Substitutions in a minibinder against a DUF2023 domain-containing protein

The target is a bacterial DUF2023 domain-containing protein.

Target sequence: MFIPPVLAYKNNTPAAQFQGKTSSITEIADLRVFHHHIYEFKKGIRNLILTTEKSKYKETIASRLQKDNIDFVIHDIDKNKINVYFGAKECIDVIKTFNPKLNELSAEQDFMLGIMLGYDRVKQCARYMRIKNGEIKLGKKPL

Starting binder sequence: NYFLEIFGFDSIEEFLEAFQQGLQELKEYIASKGGELSAEDREYLQEKFSAIYEAFEKYFNSGDGEDPETQEELYKAFEELLDLFEQFFLDQ

Predicted starting complex, target first:
């Protein structure tokens, strides 16, 4: 099959962004769900998103959220993974008061998070009581 | 534009540049990994590359980006390109 070059199509791309990197298709594909979560937030379907992403995309994620004027917090889980919170300023202001490790949240903080993420309120109330009673423990990643 | 809004492209030109770079990467992957791919995978990738490239070229040759059918074909081809990258390029 013949595969002609495509160079003539984009010779005049603006150069002002060459301080670092441009997005690649691999990066877009690996962040496909993240990009769709931004769209869902903008349409009002969700008020707070918590998603676990690869640490290597931290700069790309922050740049996209800053460009779209979306409030966010990024917490390192380990050298390979981050937790990204983004959404309504009011929700993010609360997140900023939390311990960055999800497994170290108080039962009260875990409850507030579940409510802000839009989880079922009855299930979150039951989860709160089980955590307070020592029947379950918190994980490091969102469920 | 729905597609630019989802992926955060500032313009159709930026979107097309990313698409073009992805096509070049896929072309190079097929060429460099040809001996390491199964015959089935290589044939599959070549067929998908050809279909995706045709949709991209049709948009390029249309002279404007406003034909709804050509735009829809371009967007579906981009989604197929993302699917291929998820299948073959991301670390497992």
């Amino acid at each position: 099959m013949f595969i002609p070059p495509v160079l003539a199509y984009k010779n005049n791309t603006p150069a002002a962004q060459f301080q670092g990197k441009t997005s690649s298709i691999t990066e877009i594909a690996d962040l496909r769900v993240f990009h769709h979560h931004i769209y869902e937030f903008k349409k009002g379907i969700r008020n707070l998103i918590l998603t676990t992403e690869k640490s290597k995309y931290k700069e790309t994620i922050a740049s996209r959220l800053q460009k779209d004027n979306i409030d966010f917090v990024i917490h390192d889980i380990d050298k390979n993974k981050i937790n990204v919170y983004f959404g309504a300023k009011e929700c993010i202001d609360v997140i900023k008061t939390f311990n960055p490790k999800l497994n170290e949240l108080s039962a009260e903080q875990d409850f507030m998070l579940g409510i802000m993420l839009g989880y079922d309120r009855v299930k979150q109330c039951a989860r709160y009581m089980r955590i307070k009673n020592g029947e379950i423990k918190l994980g490091k990643k969102p469920l | 534009n729905y597609f630019l809004e989802i992926f955060g492209f500032d313009s159709i030109e930026e979107f097309l540049e990313a698409f073009q770079q992805g096509l070049q990467e896929l072309k190079e992957y097929i060429a460099s990994k040809g001996g390491e791919l199964s015959a089935e995978d290589r044939e599959y990738l070549q067929e998908k590359f050809s279909a995706i490239y045709e949709a991209f070229e049709k948009y390029f040759n249309s002279g404007d980006g406003e034909d709804p059918e050509t735009q829809e074909e371009l967007y579906k081809a981009f989604e197929e390109l993302l699917d291929l990258f998820e299948q073959f390029f991301l670390d497992q």

All structures and binding effects described here come from computational prediction, not from experiment.

Design 1. What does F7Y/E17Q do to the starting binder? Its Phe7, in helix 1, rests against target Ile28 and His35, while Glu17, in helix 2, has no lasting contact. Prediction: Predicted affinity rises, and this becomes the best design so far. Tyr7 keeps the packing and hydrogen-bonds to target His36, and Gln17 meets target Phe18. The binder shifts, pairing its Glu79 with target Arg32. A hydroxyl plausibly suits a ring beside histidines, though either substitution could contribute.

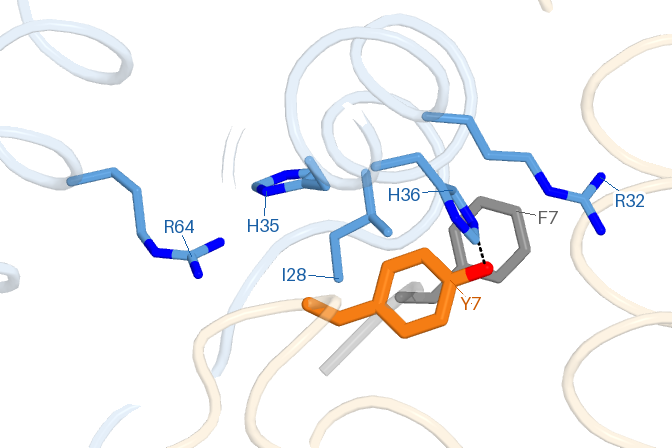
F7Y, with the old side chain in gray, the new one in orange, and target Ile28, Arg32, His35, His36 and Arg64 in blue. Here and below, any dashes link polar atoms that lie close in one sampled model; the text follows the consensus of the predictions, so the two can differ.

Design 2. How does L16Y/F78E compare with design 1? Binder Leu16, in helix 2, lies against target Phe18, and Phe78, in helix 4, against target Ile25. Prediction: It comes out far behind, with no reliable placement on the target. A carboxylate is a poor partner for isoleucine, which may explain this, but the larger Tyr16 could also interfere.

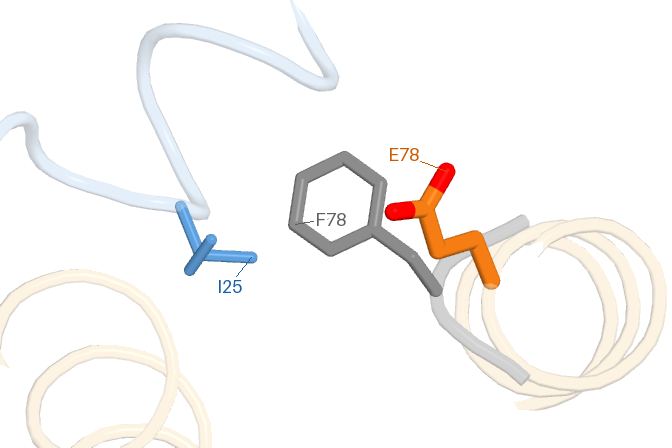
F78E near target Ile25, with the variant superimposed on the earlier design's pose.

Design 3. What happens when design 1 takes F85A/E86D in helix 4? Binder Phe85 covers target Ile25 and Thr26, and Glu86 touches target Ala29 and forms a salt bridge with Arg32. Prediction: The score is about level, so design 1 stays. Ala85 reaches only Ile25, and Asp86 keeps the bridge but sits near the like-charged target Asp30. As the binder shifts, its Tyr7 loses the hydrogen bond to target His36, while its Glu25 gains one to the backbone of target Ile25. Gains and losses may cancel.

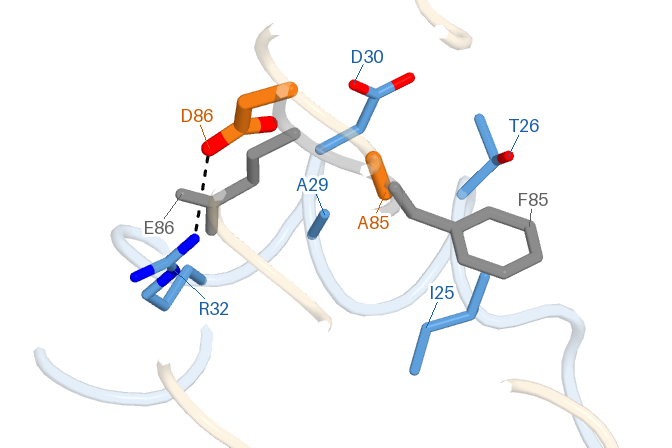
F85A/E86D with target Ile25, Thr26, Ala29, Asp30 and Arg32.

Design 4. Where does E5R/L90Q stand against design 1? Binder Glu5, in helix 1, has a backbone hydrogen bond with target Arg64, and Leu90, in the tail, lies on target Thr26, Ala29 and Asp30. Prediction: It is inferior by the score. Arg5 retains the backbone bond, and Gln90 trades its packing for a hydrogen bond to Asp30. Lost nonpolar contact or added positive charge near Arg64 could be responsible.

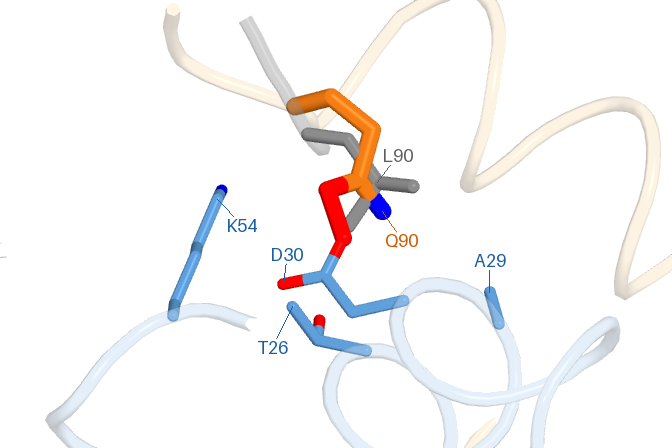
L90Q with target Thr26, Ala29, Asp30 and Lys54.

Design 5. What is the effect of F60A/E86I on design 1? Binder Phe60, in helix 3, grazes target Leu7, and Glu86 contacts target Ala29 and Arg32. Prediction: Predicted affinity is essentially unchanged, and neither substitution is kept. Ala60 skims target Val6 and Tyr9, while Ile86 packs on Ala29 without a salt bridge. That bridge seems dispensable, perhaps offset by new packing of binder Tyr7 on target Arg32 and binder Phe78 on target Ile28.

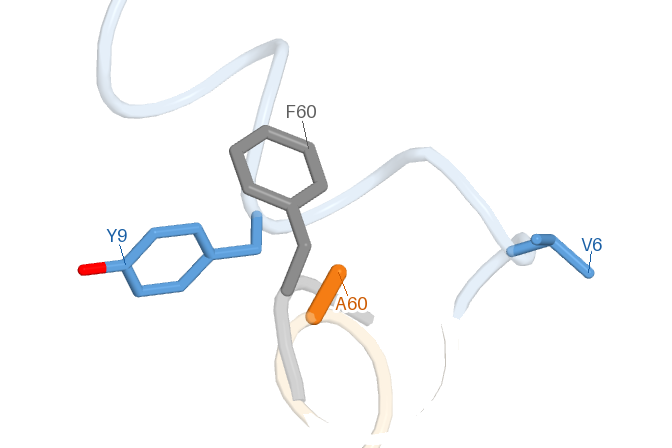
F60A near target Val6 and Tyr9, with the old binder superimposed on the new pose.

Design 6. How does design 1 respond to Y2E/G8D? Binder Tyr2, in helix 1, leans on target Tyr39, and Gly8, in the following loop, has a backbone hydrogen bond with target Lys67. Prediction: The variant comes out ahead and becomes the best design so far. Glu2 both packs against and hydrogen-bonds to Tyr39. Asp8 forms salt bridges with target Lys21, Arg64 and Lys67, and with the shifted pose binder Glu5 pairs with target Lys42. Filling a basic patch with an acid probably outweighs the nearness of target Asp68, although the substitutions are not tested separately.

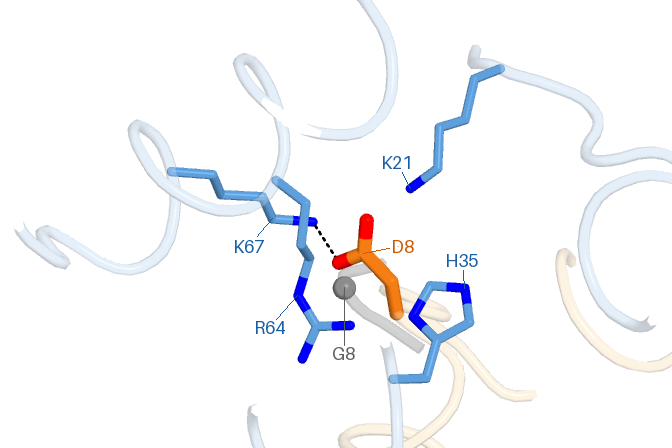
G8D with target Lys21, His35, Arg64 and Lys67.

Design 7. What does F49Y/L90I do to design 6? Binder Phe49, in helix 3, has no persistent contact, and Leu90 touches target Ala29 and Asp30. Prediction: The two are about even, and design 6 stays. Tyr49 reaches target Ile3, and Ile90 adds target Thr26 to its partners. Both substitutions are conservative, and their extra packing appears to count for little.

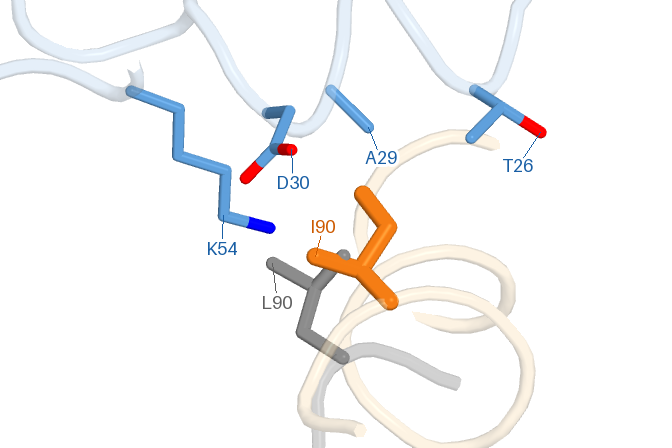
L90I with target Thr26, Ala29, Asp30 and Lys54.

Design 8. How does F9H/E14P fare against design 6? The binder's loop residue Phe9 sits on target Ile28, and Glu14, in helix 2, forms a salt bridge with target Lys21. Prediction: Predicted affinity falls sharply. His9 only brushes Ile28, Pro14 has no stable partner, and binder Glu5 and Tyr7 lose their hold on target Lys42 and His36, respectively. A more polar ring, a missing charge and proline's strain on a helix are all possible causes.

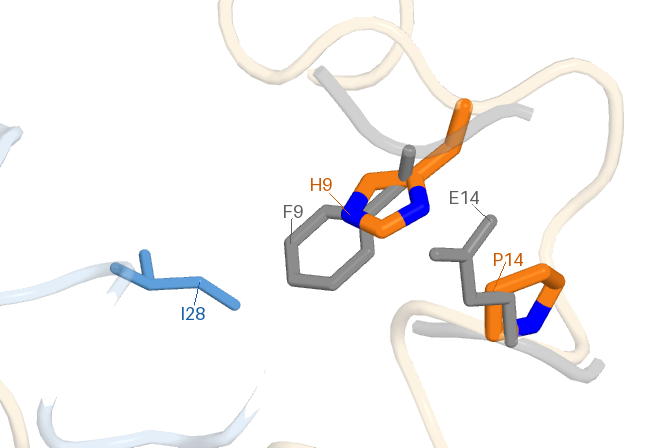
F9H/E14P with target Ile28, the old binder superimposed on the new pose.

Design 9. What follows from D8V/E14S in design 6? Binder Asp8 pairs with target Lys21, Arg64 and Lys67, and Glu14 also pairs with Lys21. Prediction: The variant is markedly inferior by the score. Val8 merely packs on Arg64, Ser14 grazes target Thr22, and binder Tyr7 loses its packing on target His35 and His36. Removing both acids probably leaves the basic patch poorly matched, and valine may also fit badly in a loop position that began as glycine.

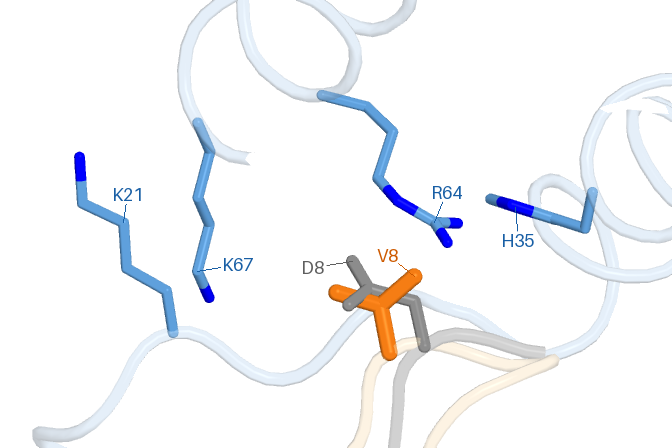
D8V with target Lys21, His35, Arg64 and Lys67.

Design 10. What happens to design 6 with E66A/F78N? Binder Glu66, in a loop, has no regular target partner, while Phe78 rests on target Ile25. Prediction: It falls far behind, and no dependable binding pose emerges. As in design 2, a polar residue replaces Phe78. The shared result suggests that this spot needs a hydrophobic side chain, charged or neutral polar ones both failing, though each came with another substitution.

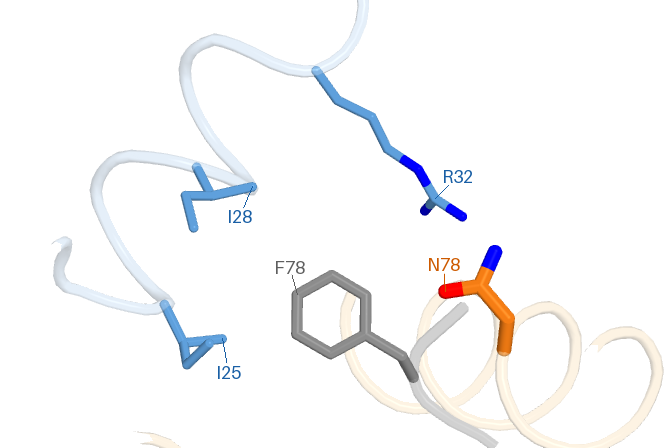
F78N with target Ile25, Ile28 and Arg32, the variant superimposed on the earlier design's pose.

Design 11. How does F9N/E13D compare with design 6? Binder Phe9 contacts target Ile28, whereas Glu13, in helix 2, makes no sustained contact. Prediction: Predicted affinity drops steeply, and the binder adopts a different pose. Neither new residue holds on to the target. Since E13D preserves charge and design 8 also suffers on replacing Phe9, loss of that nonpolar ring is the likelier cause.

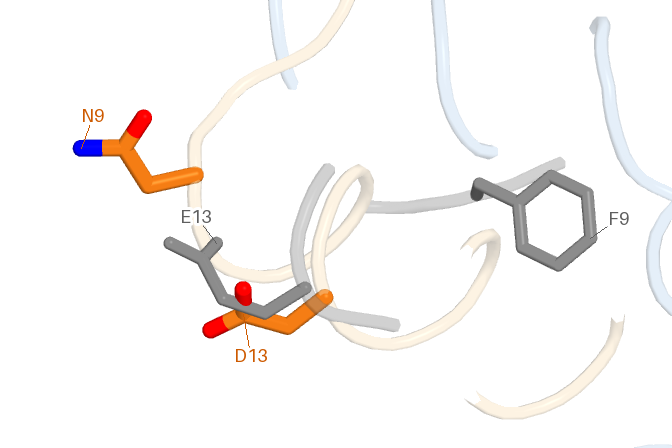
F9N/E13D, with the old binder superimposed on the new pose and no target residue near enough to draw.

Design 12. What does E66K/F85L do to design 6? Binder Glu66 has no settled contact, and Phe85 spans target Ile25 and Thr26. Prediction: This design comes out behind. Lys66 finds no partner, Leu85 reaches only Ile25, and binder Leu81 slips off that same target residue. Thinner packing may matter, but the even smaller Ala85 is tolerated in design 3, so the charge reversal may be involved too.

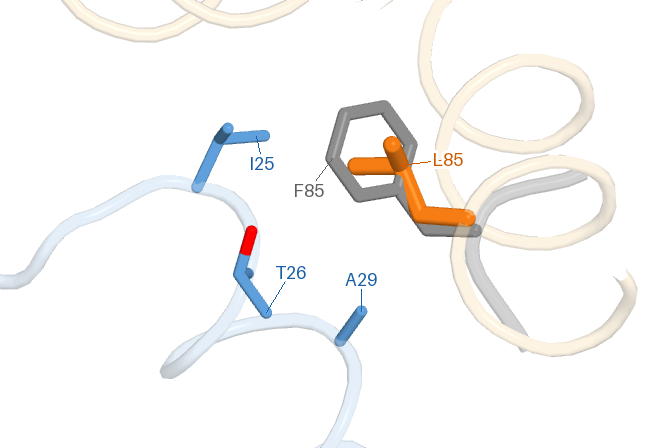
F85L with target Ile25, Thr26 and Ala29.

Design 13. Where does E14I/Y59E stand relative to design 6? Binder Glu14 bridges to target Lys21, and Tyr59, in helix 3, has no consistent target contact. Prediction: It is far inferior by the score, with no trustworthy pose. Isoleucine cannot form the salt bridge, and designs 8 and 9 also do badly without Glu14. Glu59 might separately unsettle the binder's fold.

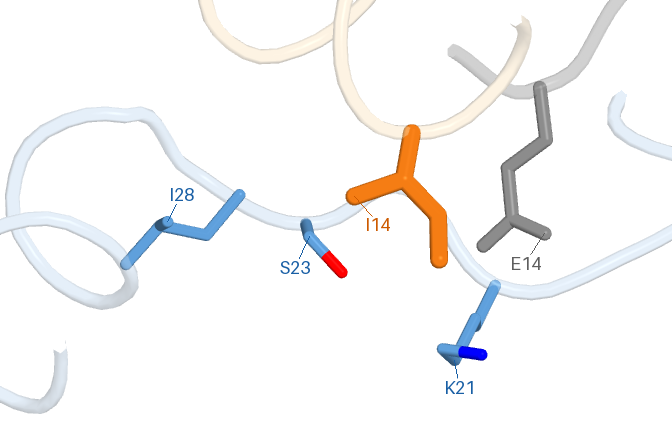
E14I with target Lys21, Ser23 and Ile28, the variant superimposed on the earlier design's pose.

Design 14. What is the effect of I6L/L81F on design 6? Binder Ile6, in helix 1, nestles against target His35, His36 and Tyr39 and has a backbone hydrogen bond with Arg64. Binder Leu81, in helix 4, touches target Ile25. Prediction: Predicted affinity holds about steady, and design 6 stays. Both new residues keep the same partners, while binder Tyr7 gives up packing on target His36 and engages Arg32. These positions seem to accept other hydrophobic shapes.

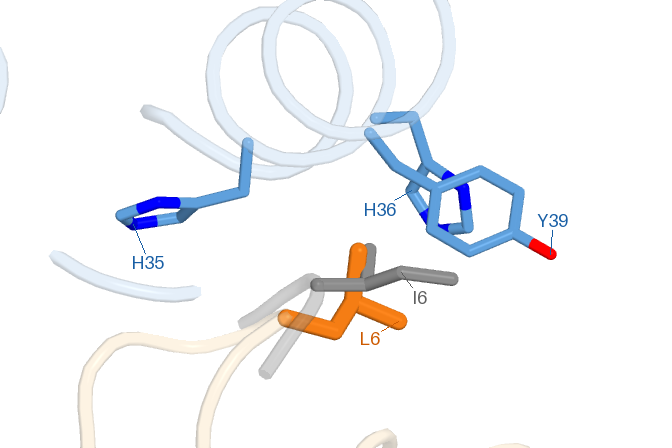
I6L with target His35, His36 and Tyr39.

Design 15. How does design 6 respond to E2A/E25A? Binder Glu2 packs against and hydrogen-bonds to target Tyr39, and Glu25, in helix 2, just reaches target Thr26. Prediction: Predicted affinity falls. Neither alanine maintains a target contact. Losing touch with Tyr39 may contribute, as may the reduced negative charge facing a basic surface.

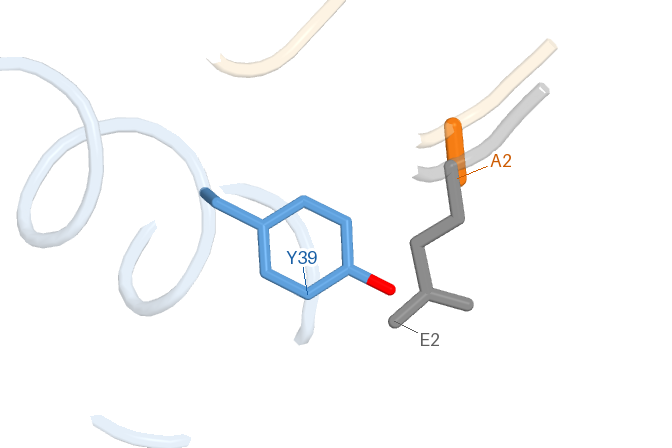
E2A with target Tyr39.

Design 16. What happens when design 6 takes E2S/F85Y? Binder Glu2 engages target Tyr39, and Phe85 lies over target Ile25 and Thr26. Prediction: It draws roughly level and is not carried forward. Tyr85 preserves the ring's packing, while Ser2 only skims Tyr39. The hydrogen bond from Glu2 therefore looks optional, and its loss alone is unlikely to explain design 15.

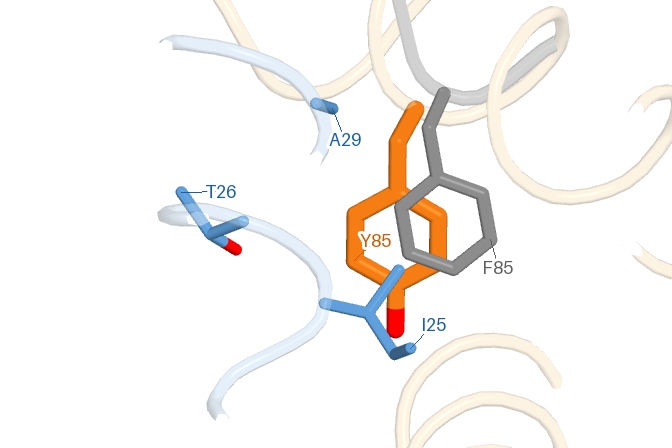
F85Y with target Ile25, Thr26 and Ala29.

Design 17. How does L82M/D83A, in helix 4, fare against design 6? Binder Leu82 packs against target Ile28, Ala29 and Arg32, and Asp83 forms a salt bridge with Arg32. Prediction: It comes out well behind. Met82 keeps those partners and adds target Ile25, but Ala83 hardly reaches Arg32. The broken salt bridge is the obvious suspect, although flexible methionine could fit less well despite its wider reach.

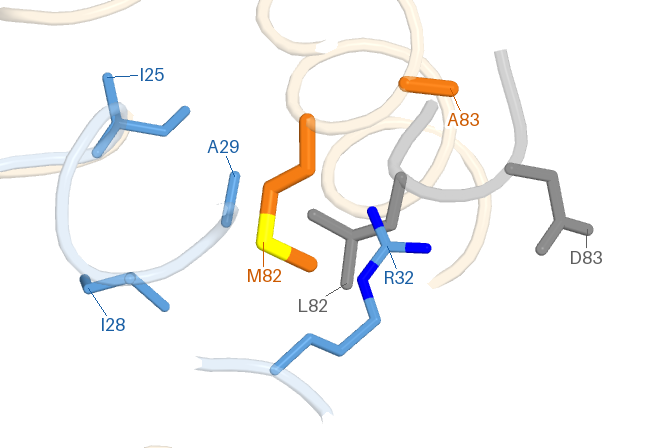
L82M/D83A with target Ile25, Ile28, Ala29 and Arg32.

Design 18. What does Y59E/F60E, in helix 3, do to design 6? Binder Tyr59 has no lasting target contact, and Phe60 rests on target Val6. Prediction: The variant is inferior by the score. Neither glutamate holds a target contact, and binder Glu79 loses its backbone hydrogen bond with target Arg32. Since Ala60 is tolerated in design 5, the added charges or the loss of Tyr59 may matter more than the missing Phe60 ring.

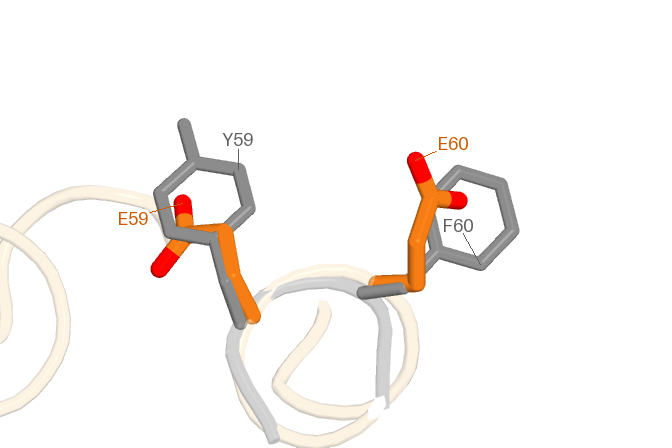
Y59E/F60E, with the old binder superimposed on the new pose and no target residue within drawing range.

The best design overall is design 6, carrying Y2E/F7Y/G8D/E17Q. It comes out ahead of the starting binder in the prediction, and its interface is modelled with confidence.

Final binder sequence: NEFLEIYDFDSIEEFLQAFQQGLQELKEYIASKGGELSAEDREYLQEKFSAIYEAFEKYFNSGDGEDPETQEELYKAFEELLDLFEQFFLDQ

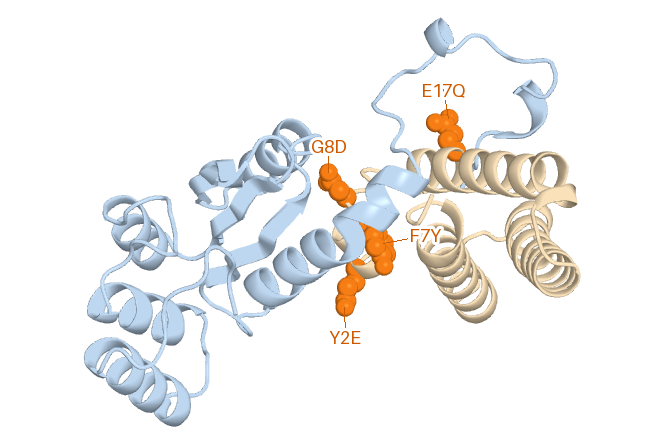
The final complex, with the target in pale blue, the binder in pale orange and the side chains that differ from the start as orange spheres.

The predictions favor a binder with hydrophobic contacts flanked by acids, though paired substitutions make each position's role an inference. Binder Phe9 and Phe78, on target Ile28 and Ile25, appear to anchor the interface, supported by Leu81, Leu82 and Phe85. Against target His35, His36 and Tyr39, the favored arrangement is isoleucine or leucine at binder position 6 and tyrosine at 7, whose hydroxyl can reach His36. Binder Asp8, Asp10 and Glu14 complement the basic patch of target Lys21, Arg64 and Lys67. Binder Glu5 pairs with target Lys42, and Glu79 and Asp83 with target Arg32.

There is more latitude at binder positions 2, 49, 81, 85, 86 and 90, where several alternatives leave predicted affinity about level. The predictions argue most strongly against polar residues at 9 or 78 and against removing the acids at 8, 14 or 83.